# Reading a Nanobody Interface on a Sen15 Domain Protein

The target is the tRNA-splicing endonuclease subunit Sen15 domain-containing protein from Glossina, the tsetse flies.

Target sequence: MNFITMLKDFQSMGCTDQSKCAVACRVYMDLVEDKRYTDIKKIFDENLNIIYLKSQFSTTGLVTILPTLDCQEVDFQLIEQLQSKNENKSLTLAICDTSSNILYYKLTNGFVEKT

Starting nanobody, numbered straight along the chain: DVQLVESGGGLVQAGGSLRVSCAASGRTSSIAQMGWFRQAPGKEREFVAAIILIIDRTYYADSVKGRFTISRDSAKNTVYLQMNSLKPEDTAVYYCAASSGFTVRGVRSALAFGYWGQGTQVTVSS

Predicted structure:
């Protein structure tokens, strides 16, 4: 499977942001080729304008992965909305730098708000 | 809104250690990253350390790497800066900062932070 063929698949999902398509494709291929994940679903959320990946093959259940460039802003509101859509399943941030290196970060809790 | 209060500053001899703290209050669940900046008299405010809370990653200025450690206690909504092997050039007002968003590339910039504390003085005598 080559990058260009897979990129066209991501572009066909409806996302017009080419950098989001490219980073999602890069992370997808890393997960398939280097991490040996199988059965990865590609999802475009039109309202949030993001592409994310879901894997059903995990020792801990479903894993949701958000591909991100290291220059793209990630804020709490986006994370909260994505977590609510995925039933509190594990959420992982895949951050791709300018050299196409990818680091994966499982999201942790921040601070708590007093009631 | 978010309020930040620093504490733990003081006078310490060169080679010594000091821990400063930053307690967050208000809408603390919206905080994605926190950082420490410092400003010496006559100098611009400079980055010291940061933590992106929701990915648990830390960043340091080259001048403090290996000597300073940022950490957190999420139950207390507090971050700490442990400063070891202190030098006179570490003398400054240390400011705590926070924001609800982050970029990995921008975490070292003061412009990435929207909330600031009042600062705590750290003085390192020779």
């Amino acid at each position: 499977m080559n990058f260009i063929t897979m990129l066209k698949d991501f572009q066909s999902m409806g996302c017009t942001d080419q950098s989001k398509c490219a980073v999602a494709c890069r992370v997808y291929m890393d997960l398939v080729e280097d991490k040996r994940y199988t059965d990865i679903k590609k999802i475009f959320d039109e309202n949030l304008n993001i592409i994310y990946l879901k894997s059903q093959f995990s020792t801990t259940g479903l894993v949701t992965i958000l591909p991100t460039l290291d220059c793209q802003e990630v804020d709490f509101q986006l994370i909260e909305q994505l977590q609510s859509k995925n039933e509190n399943k594990s959420l992982t941030l895949a951050i791709c730098d300018t050299s196409s290196n990818i680091l994966y970060y499982k999201l942790t809790n921040g601070f708590v708000e007093k009631t | 809104d978010v309020q930040l209060v620093e504490s733990g500053g003081g006078l310490v001899q060169a080679g010594g250690s000091l821990r400063v703290s930053c307690a967050a209050s208000g809408r603390t669940s919206s905080i994605a990253q926190m950082g420490w900046f410092r400003q010496a008299p006559g100098k611009e405010r400079e980055f010291v350390a940061a933590i992106i809370l929701i990915i648990d990653r830390t960043y340091y200025a080259d001048s403090v790497k290996g000597r300073f450690t940022i950490s957190r206690d999420s139950a207390k909504n507090t971050v700490y800066l442990q400063m070891n092997s202190l030098k006179p050039e570490d003398t400054a007002v240390y400011y705590c900062a926070a924001s609800s968003g982050f970029t990995v590339r921008g975490v070292r910039s003061a412009l990435a932070f929207g909330y600031w504390g009042q600062g705590t003085q750290v003085t390192v005598s020779s």

Every structure and every outcome here is computed, so a change in binding is a forecast and not a bench result.

## CDR3 and the target's D70–V74 stretch

Two replacements open the first round: T28->Q and F102->W. In the starting nanobody, T28 in the first binding loop (CDR1) touches the target's F111, and its side chain hydrogen-bonds to the backbone of V112. F102, in the third loop (CDR3), lies against the target's V74 and shares a backbone-to-backbone hydrogen bond with it. How does the pair fare?

It is predicted to be very harmful, so the start remains the baseline. The model finds no placement of the complex that it trusts, which leaves no new contacts to read. Both incoming side chains are larger than the ones they replace, so crowding is a plausible cause, but the pair cannot say at which position.

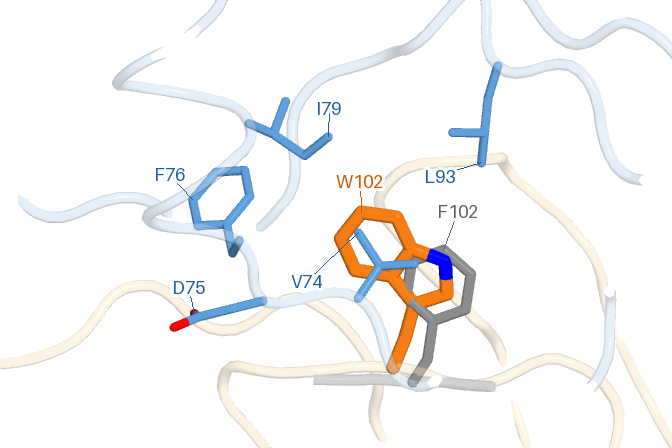
F102->W in close-up, with the old side chain gray, the new one orange and target residues V74, D75, F76, I79 and L93 blue. The close-ups each come from a single predicted structure, whose polar contacts are dashed; the text follows the consensus of the predictions, so the two can differ.

What if F102 becomes tyrosine instead, with nothing else altered? F102->Y keeps an aromatic ring of similar size beside the target's V74 and adds a hydroxyl.

This version is less likely to bind, by the model, and the baseline stays put. Y102 still rests on V74 and keeps the backbone bond. The changes are next door: the binder's T103 loses its contacts with the target's C71, Q72 and E73 and gains a side-chain hydrogen bond to C71's backbone, while I54 reaches L107. The cost may lie in that shift around T103, though the contacts do not settle it.

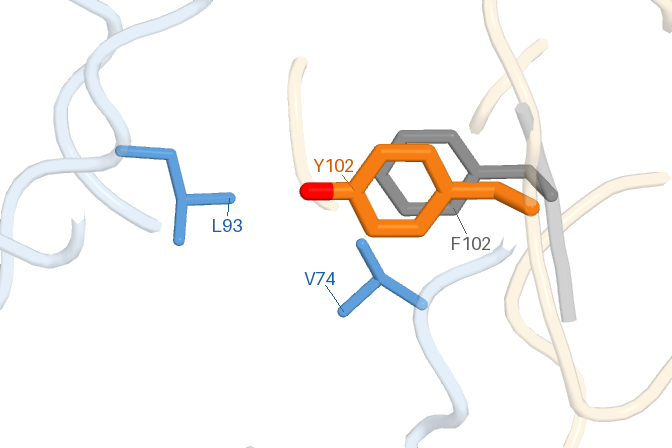
Close-up of F102->Y beside target residues V74 and L93.

The next round pairs S30->T with R105->K. S30, in CDR1, only grazes the target's F76. R105, in CDR3, forms a salt bridge with D70, touches D70 and C71, and shares a backbone-to-backbone hydrogen bond with D70. Can lysine stand in for arginine here?

Together the two are predicted to be harmless, neither gain nor loss, and the baseline is unchanged. T30 now sits against F76. K105 keeps its contacts with D70 and C71 and its backbone bond, but the salt bridge is gone. Lysine is still positively charged, which may keep it at ease near the acidic D70.

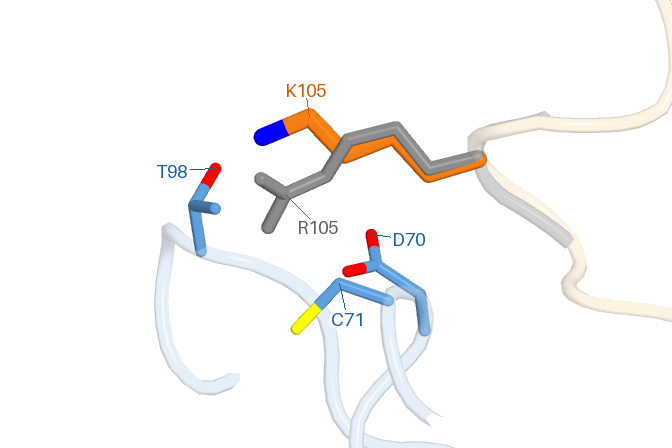
Close-up of R105->K with target residues D70, C71 and T98.

## From F111 to V74: CDR2 and CDR3

L53 sits in the second loop (CDR2), where its side chain lies against the target's F111 and its backbone hydrogen-bonds to T108. What does L53->M do, swapping a branched greasy side chain for a longer, more flexible one?

The replacement is computed to be unfavorable, and the baseline carries on without it. Yet M53 shows the same contacts as L53, with F111 and T108 both still engaged. Methionine's extra flexibility may make it a less settled neighbor for F111, but the listed contacts do not explain the drop.

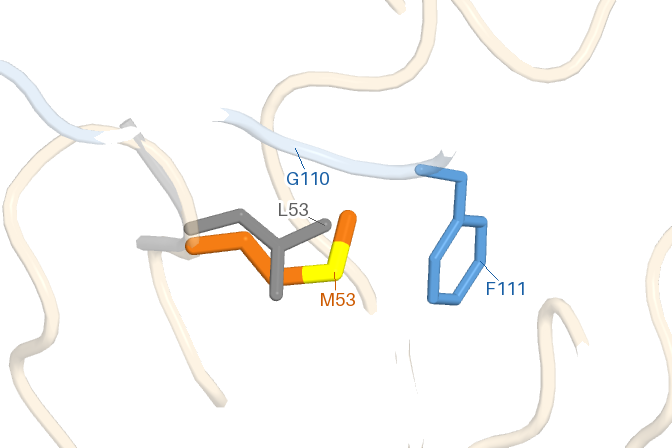
Close-up of L53->M with target residues G110 and F111.

Now two CDR3 neighbors change at once: G101->D and F102->I. G101 has only passing contact with the target's E73, V74 and D75, while F102 has its ring on V74 and its backbone bonded there. Does the loop tolerate both?

The double change is expected to be a much weaker binder, so the baseline stands. No reliable pose emerges, and the new contacts are unknown. Two suspicions are reasonable: aspartate brings negative charge close to the acidic E73 and D75, and isoleucine gives up the aromatic ring. Nothing in this round separates them.

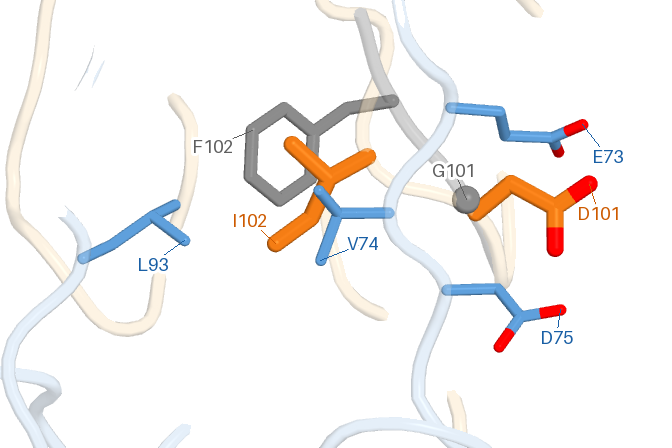
Close-up of G101->D and F102->I, laid onto the earlier design's pose, with target residues E73, V74, D75 and L93.

Leucine is greasy like phenylalanine, but has no ring. If F102->L arrives together with R27->H, a CDR1 position whose arginine merely brushes the target's E113, what should we expect?

By the model, this pair is far less likely to bind, and the baseline is kept. Once more the complex cannot be placed with confidence. Losing the flat ring that covers V74 is a likely contributor, since R27 had little contact to lose, but the two effects remain tangled.

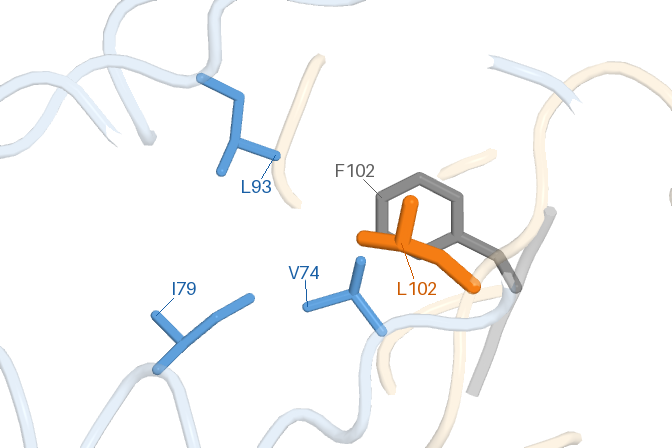
Close-up of F102->L with target residues V74, I79 and L93.

V104, also in CDR3, nestles against the target's D70 and I95 and shares a backbone-to-backbone hydrogen bond with D70. What follows from V104->H, made alone?

It is predicted to be severely harmful, and the baseline does not move. The model no longer commits to a pose. Because this is a single replacement, the fall belongs to position 104. Histidine is larger and more polar than valine, which probably suits the spot beside greasy I95 poorly.

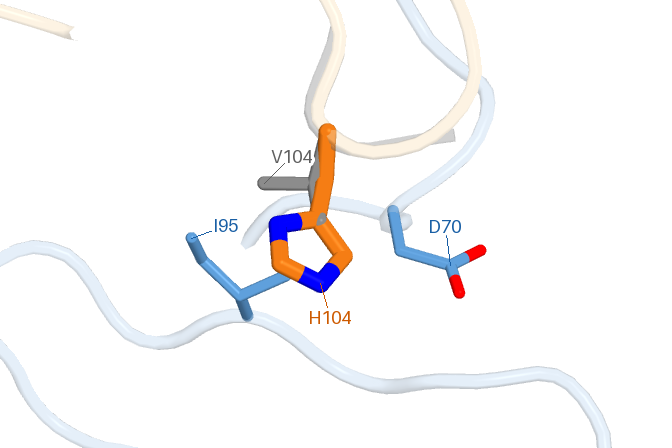
Close-up of V104->H with target residues D70 and I95.

## CDR1 and CDR2 at the target's T108–E113 loop

G26, at the start of CDR1, has slight contact with the target's E113. S100, in CDR3, shares a backbone-to-backbone hydrogen bond with F76. Does it help to give the first a large ring and the second one more methyl group, as G26->Y plus S100->T?

The pair is computed to be neutral, so it is not carried forward. Y26 does gain a good deal: it lies against F111, V112 and E113, and its side chain hydrogen-bonds to V112's backbone. T100 keeps the bond to F76. But the binder's T28 loses its own contacts with F111 and V112, and A24 leaves F111. The new tyrosine seems to take over contacts that its neighbors already made.

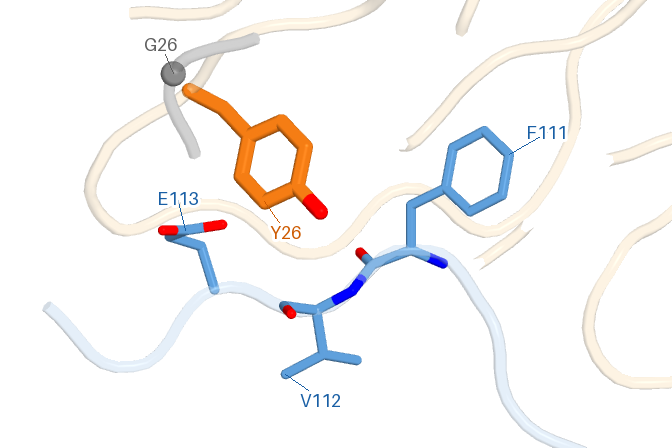
Close-up of G26->Y with target residues F111, V112 and E113.

I54, in CDR2, pairs backbone to backbone with the target's T108. G101, in CDR3, is still the glycine skimming E73, V74 and D75. How would I54->L combined with G101->S be judged?

This pair is expected to be a stronger binder, and it becomes the new baseline, with L54 and S101 carried forward. L54 keeps its backbone pairing and adds a backbone hydrogen bond to T108's side chain. S101 hydrogen-bonds to E73 and touches E73 and D75. A small, uncharged polar group plausibly suits these acidic residues, although the round does not show which replacement matters more.

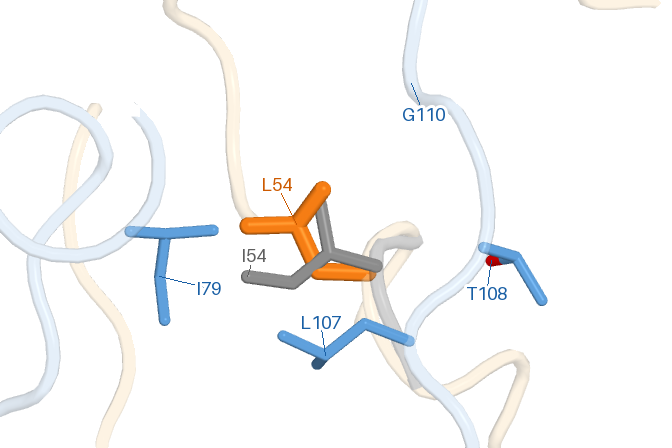
Close-up of I54->L with target residues I79, L107, T108 and G110.

In the new baseline, F102 touches the target's L93 as well as V74, and L54 holds T108 through its backbone. What becomes of the design with L54->M and F102->N?

The outcome is computed to be strongly unfavorable, and the baseline remains. No dependable pose is found, so there are no new contacts to compare. Asparagine is small and polar where a greasy ring had covered V74 and L93, which makes it a fair suspect, but methionine came along with it.

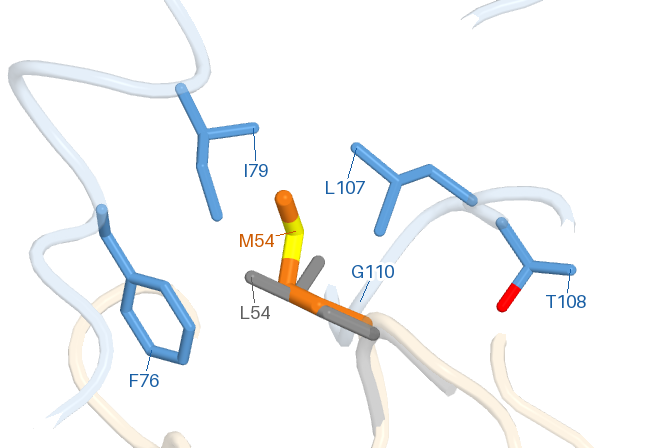
Close-up of L54->M with target residues F76, I79, L107, T108 and G110.

Can CDR1 change by itself? Here R27->M removes a positive charge that only skims the target's E113, and S30->T adds a methyl group to a serine that now rests on F76.

The model expects a binder neither stronger nor weaker, and the baseline stays. M27 still just skims E113, and T30 still rests on F76. With the contact pattern preserved, a flat result is unsurprising; arginine's charge seems to do little at position 27.

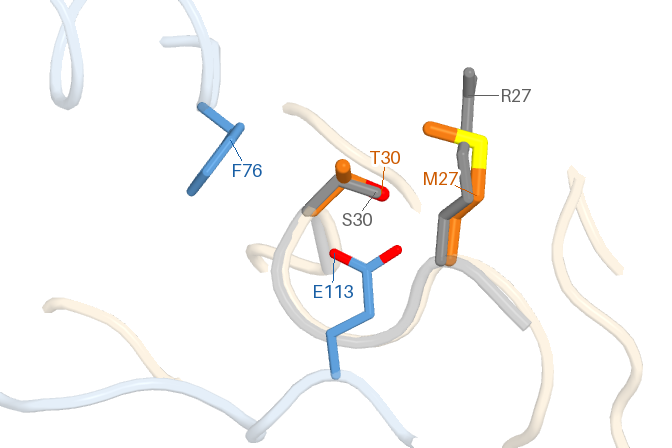
Close-up of R27->M and S30->T with target residues E113 and F76.

## Around V74, F111 and T108

Histidine has a ring, though a smaller and more polar one than phenylalanine. Would F102->H still serve against the target's V74 and L93, if G26->N is made alongside it at the glycine that grazes E113?

The two together are predicted to be badly harmful, and the baseline is retained. The model offers no pose worth trusting. Histidine's polarity may fit poorly against two greasy residues, but G26->N is never isolated, so part of the blame could be its own.

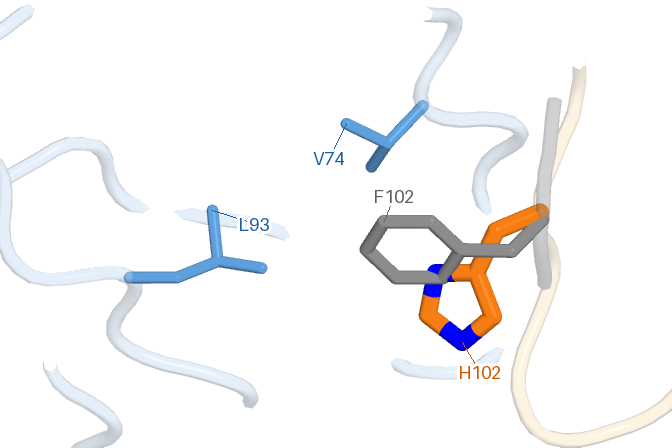
Close-up of F102->H, laid onto the earlier design's pose, with target residues V74 and L93.

M34 lies deeper in CDR1 and touches the target's F111. What does M34->V, a shorter and stiffer side chain, do to that contact?

Very little: the replacement is predicted to be harmless, with no benefit to carry forward. V34 still meets F111, and V79 in the binder's framework now touches it too. Both side chains are greasy, which is probably enough here.

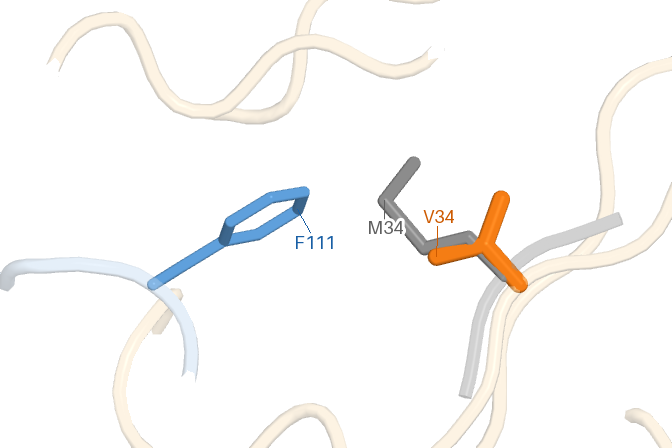
Close-up of M34->V with target residue F111.

S100 and F102 both bond backbone to backbone with the target, S100 to F76 and F102 to V74, and the F102 ring also covers L93. How does CDR3 cope with S100->W and F102->P together?

The pair is much less likely to bind, by the model, and the baseline holds. The pose is lost again. Proline lacks the backbone N–H that other residues have and is stiff, so it may disturb the backbone bonding; tryptophan's bulk at 100 is an equally open possibility.

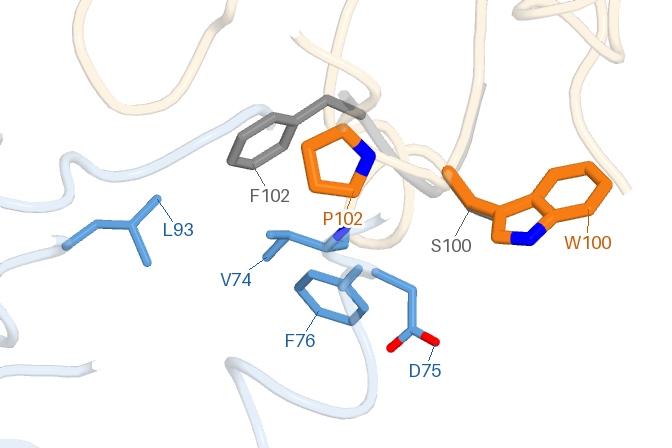
Close-up of S100->W and F102->P, laid onto the earlier design's pose, with target residues V74, D75, F76 and L93.

Consider L54->M again, this time with R27->E, which turns a positive charge negative near the target's E113. L54 has two backbone hydrogen bonds to T108. Where does this land?

It is computed to be neither favorable nor unfavorable, so the baseline is unchanged. M54 touches I79 and keeps one of its two bonds to T108, while E27 has no lasting contact. Elsewhere, the binder's L53 gains G110, but T28 loses its bond to V112 and R72 its bonds to T108 and N109. Gains and losses may simply offset each other.

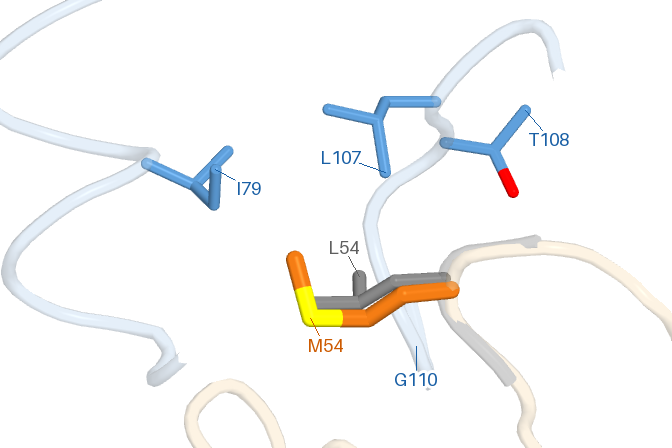
Close-up of L54->M with target residues I79, L107, T108 and G110.

## CDR3, CDR1 and CDR2, between V74 and L107

F102->Y returns as a single replacement, now in a baseline that carries L54 and S101. The old ring rests on the target's V74 and L93. Does the added hydroxyl read the same way in this setting?

This time it is expected to be a stronger binder, and Y102 joins the baseline. The ring keeps V74, L93 and the backbone bond. L54 now touches L107, while the binder's R72 loses its hydrogen bond to T108. The changed surroundings presumably explain why the verdict differs from the earlier one, but the contacts do not show how.

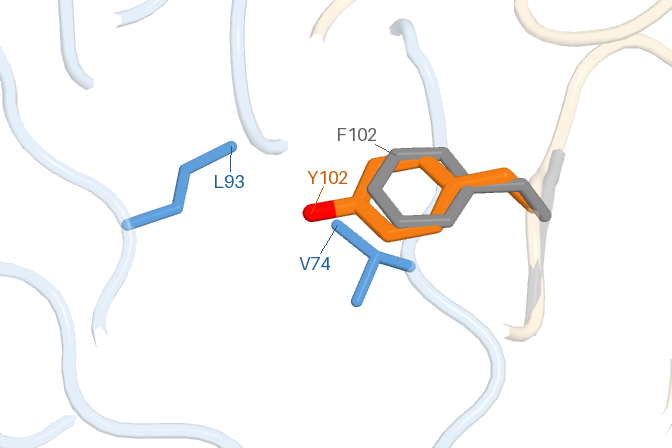
Close-up of F102->Y with target residues V74 and L93.

A32, in CDR1, has no steady contact with the target. L54, in CDR2, touches L107 and holds T108 with two backbone hydrogen bonds. What do A32->L and L54->I do together?

They are predicted to be helpful, and both enter the baseline. L32 now lies against D75 and F76. I54 keeps L107 and both bonds to T108, and adds contact with I79. T103 also gains a side-chain hydrogen bond to D70's backbone. Larger greasy cover over F76 is a likely benefit, though the credit must be shared.

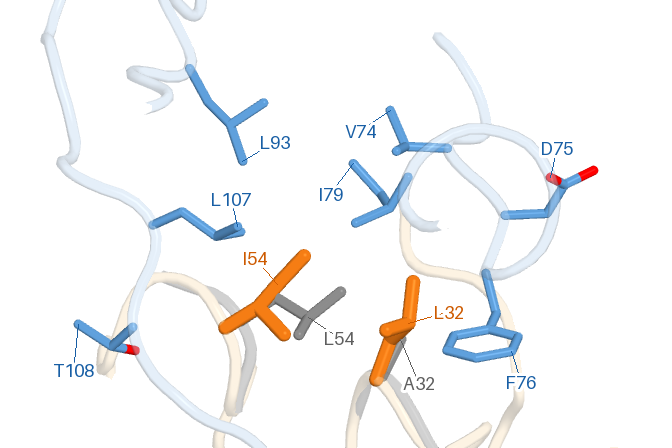
Close-up of A32->L and L54->I with target residues V74, D75, F76, I79, L93, L107 and T108.

That baseline is the best design overall, and by the model it is far more likely to bind than the start. It differs from the start at three positions, with L32, S101 and Y102; position 54 is back to its original isoleucine.

Final sequence: DVQLVESGGGLVQAGGSLRVSCAASGRTSSILQMGWFRQAPGKEREFVAAIILIIDRTYYADSVKGRFTISRDSAKNTVYLQMNSLKPEDTAVYYCAASSSYTVRGVRSALAFGYWGQGTQVTVSS

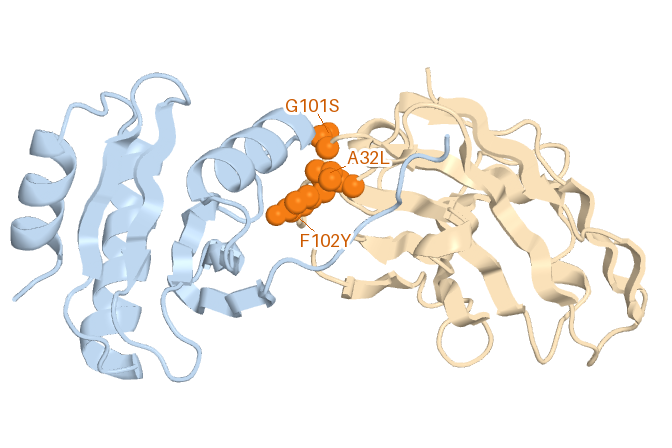
The whole final complex, target pale blue and binder pale orange, with the side chains that differ from the start as orange spheres.

## What this target wants from a binder

The predictions favor a CDR3 that keeps its backbone bonds to the target's D70, V74 and F76. At 102, they favor a phenylalanine or tyrosine ring over V74 and L93, with tyrosine's value depending on its surroundings. Tryptophan, histidine, isoleucine, leucine, asparagine and proline all sit in failed pairs, so each is a risk and none is proven guilty. At 104, valine suits the pocket by I95, and histidine is best avoided. At 105, a positive charge fits beside D70, and lysine looks tolerable.

Near E73 and D75, a small polar serine at 101 appears in a helpful pair, while aspartate appears in a failed one; extra negative charge there is a sensible thing to avoid.

CDR2 and CDR1 should offer greasy side chains. Leucine at 53 is favored over methionine against F111, whereas 34 accepts methionine or valine. Position 54 works with isoleucine or leucine near L107 and T108, and methionine seems tolerable. Leucine at 32 probably helps to cover F76. Positions 27 and 30 look forgiving, so effort is better spent elsewhere.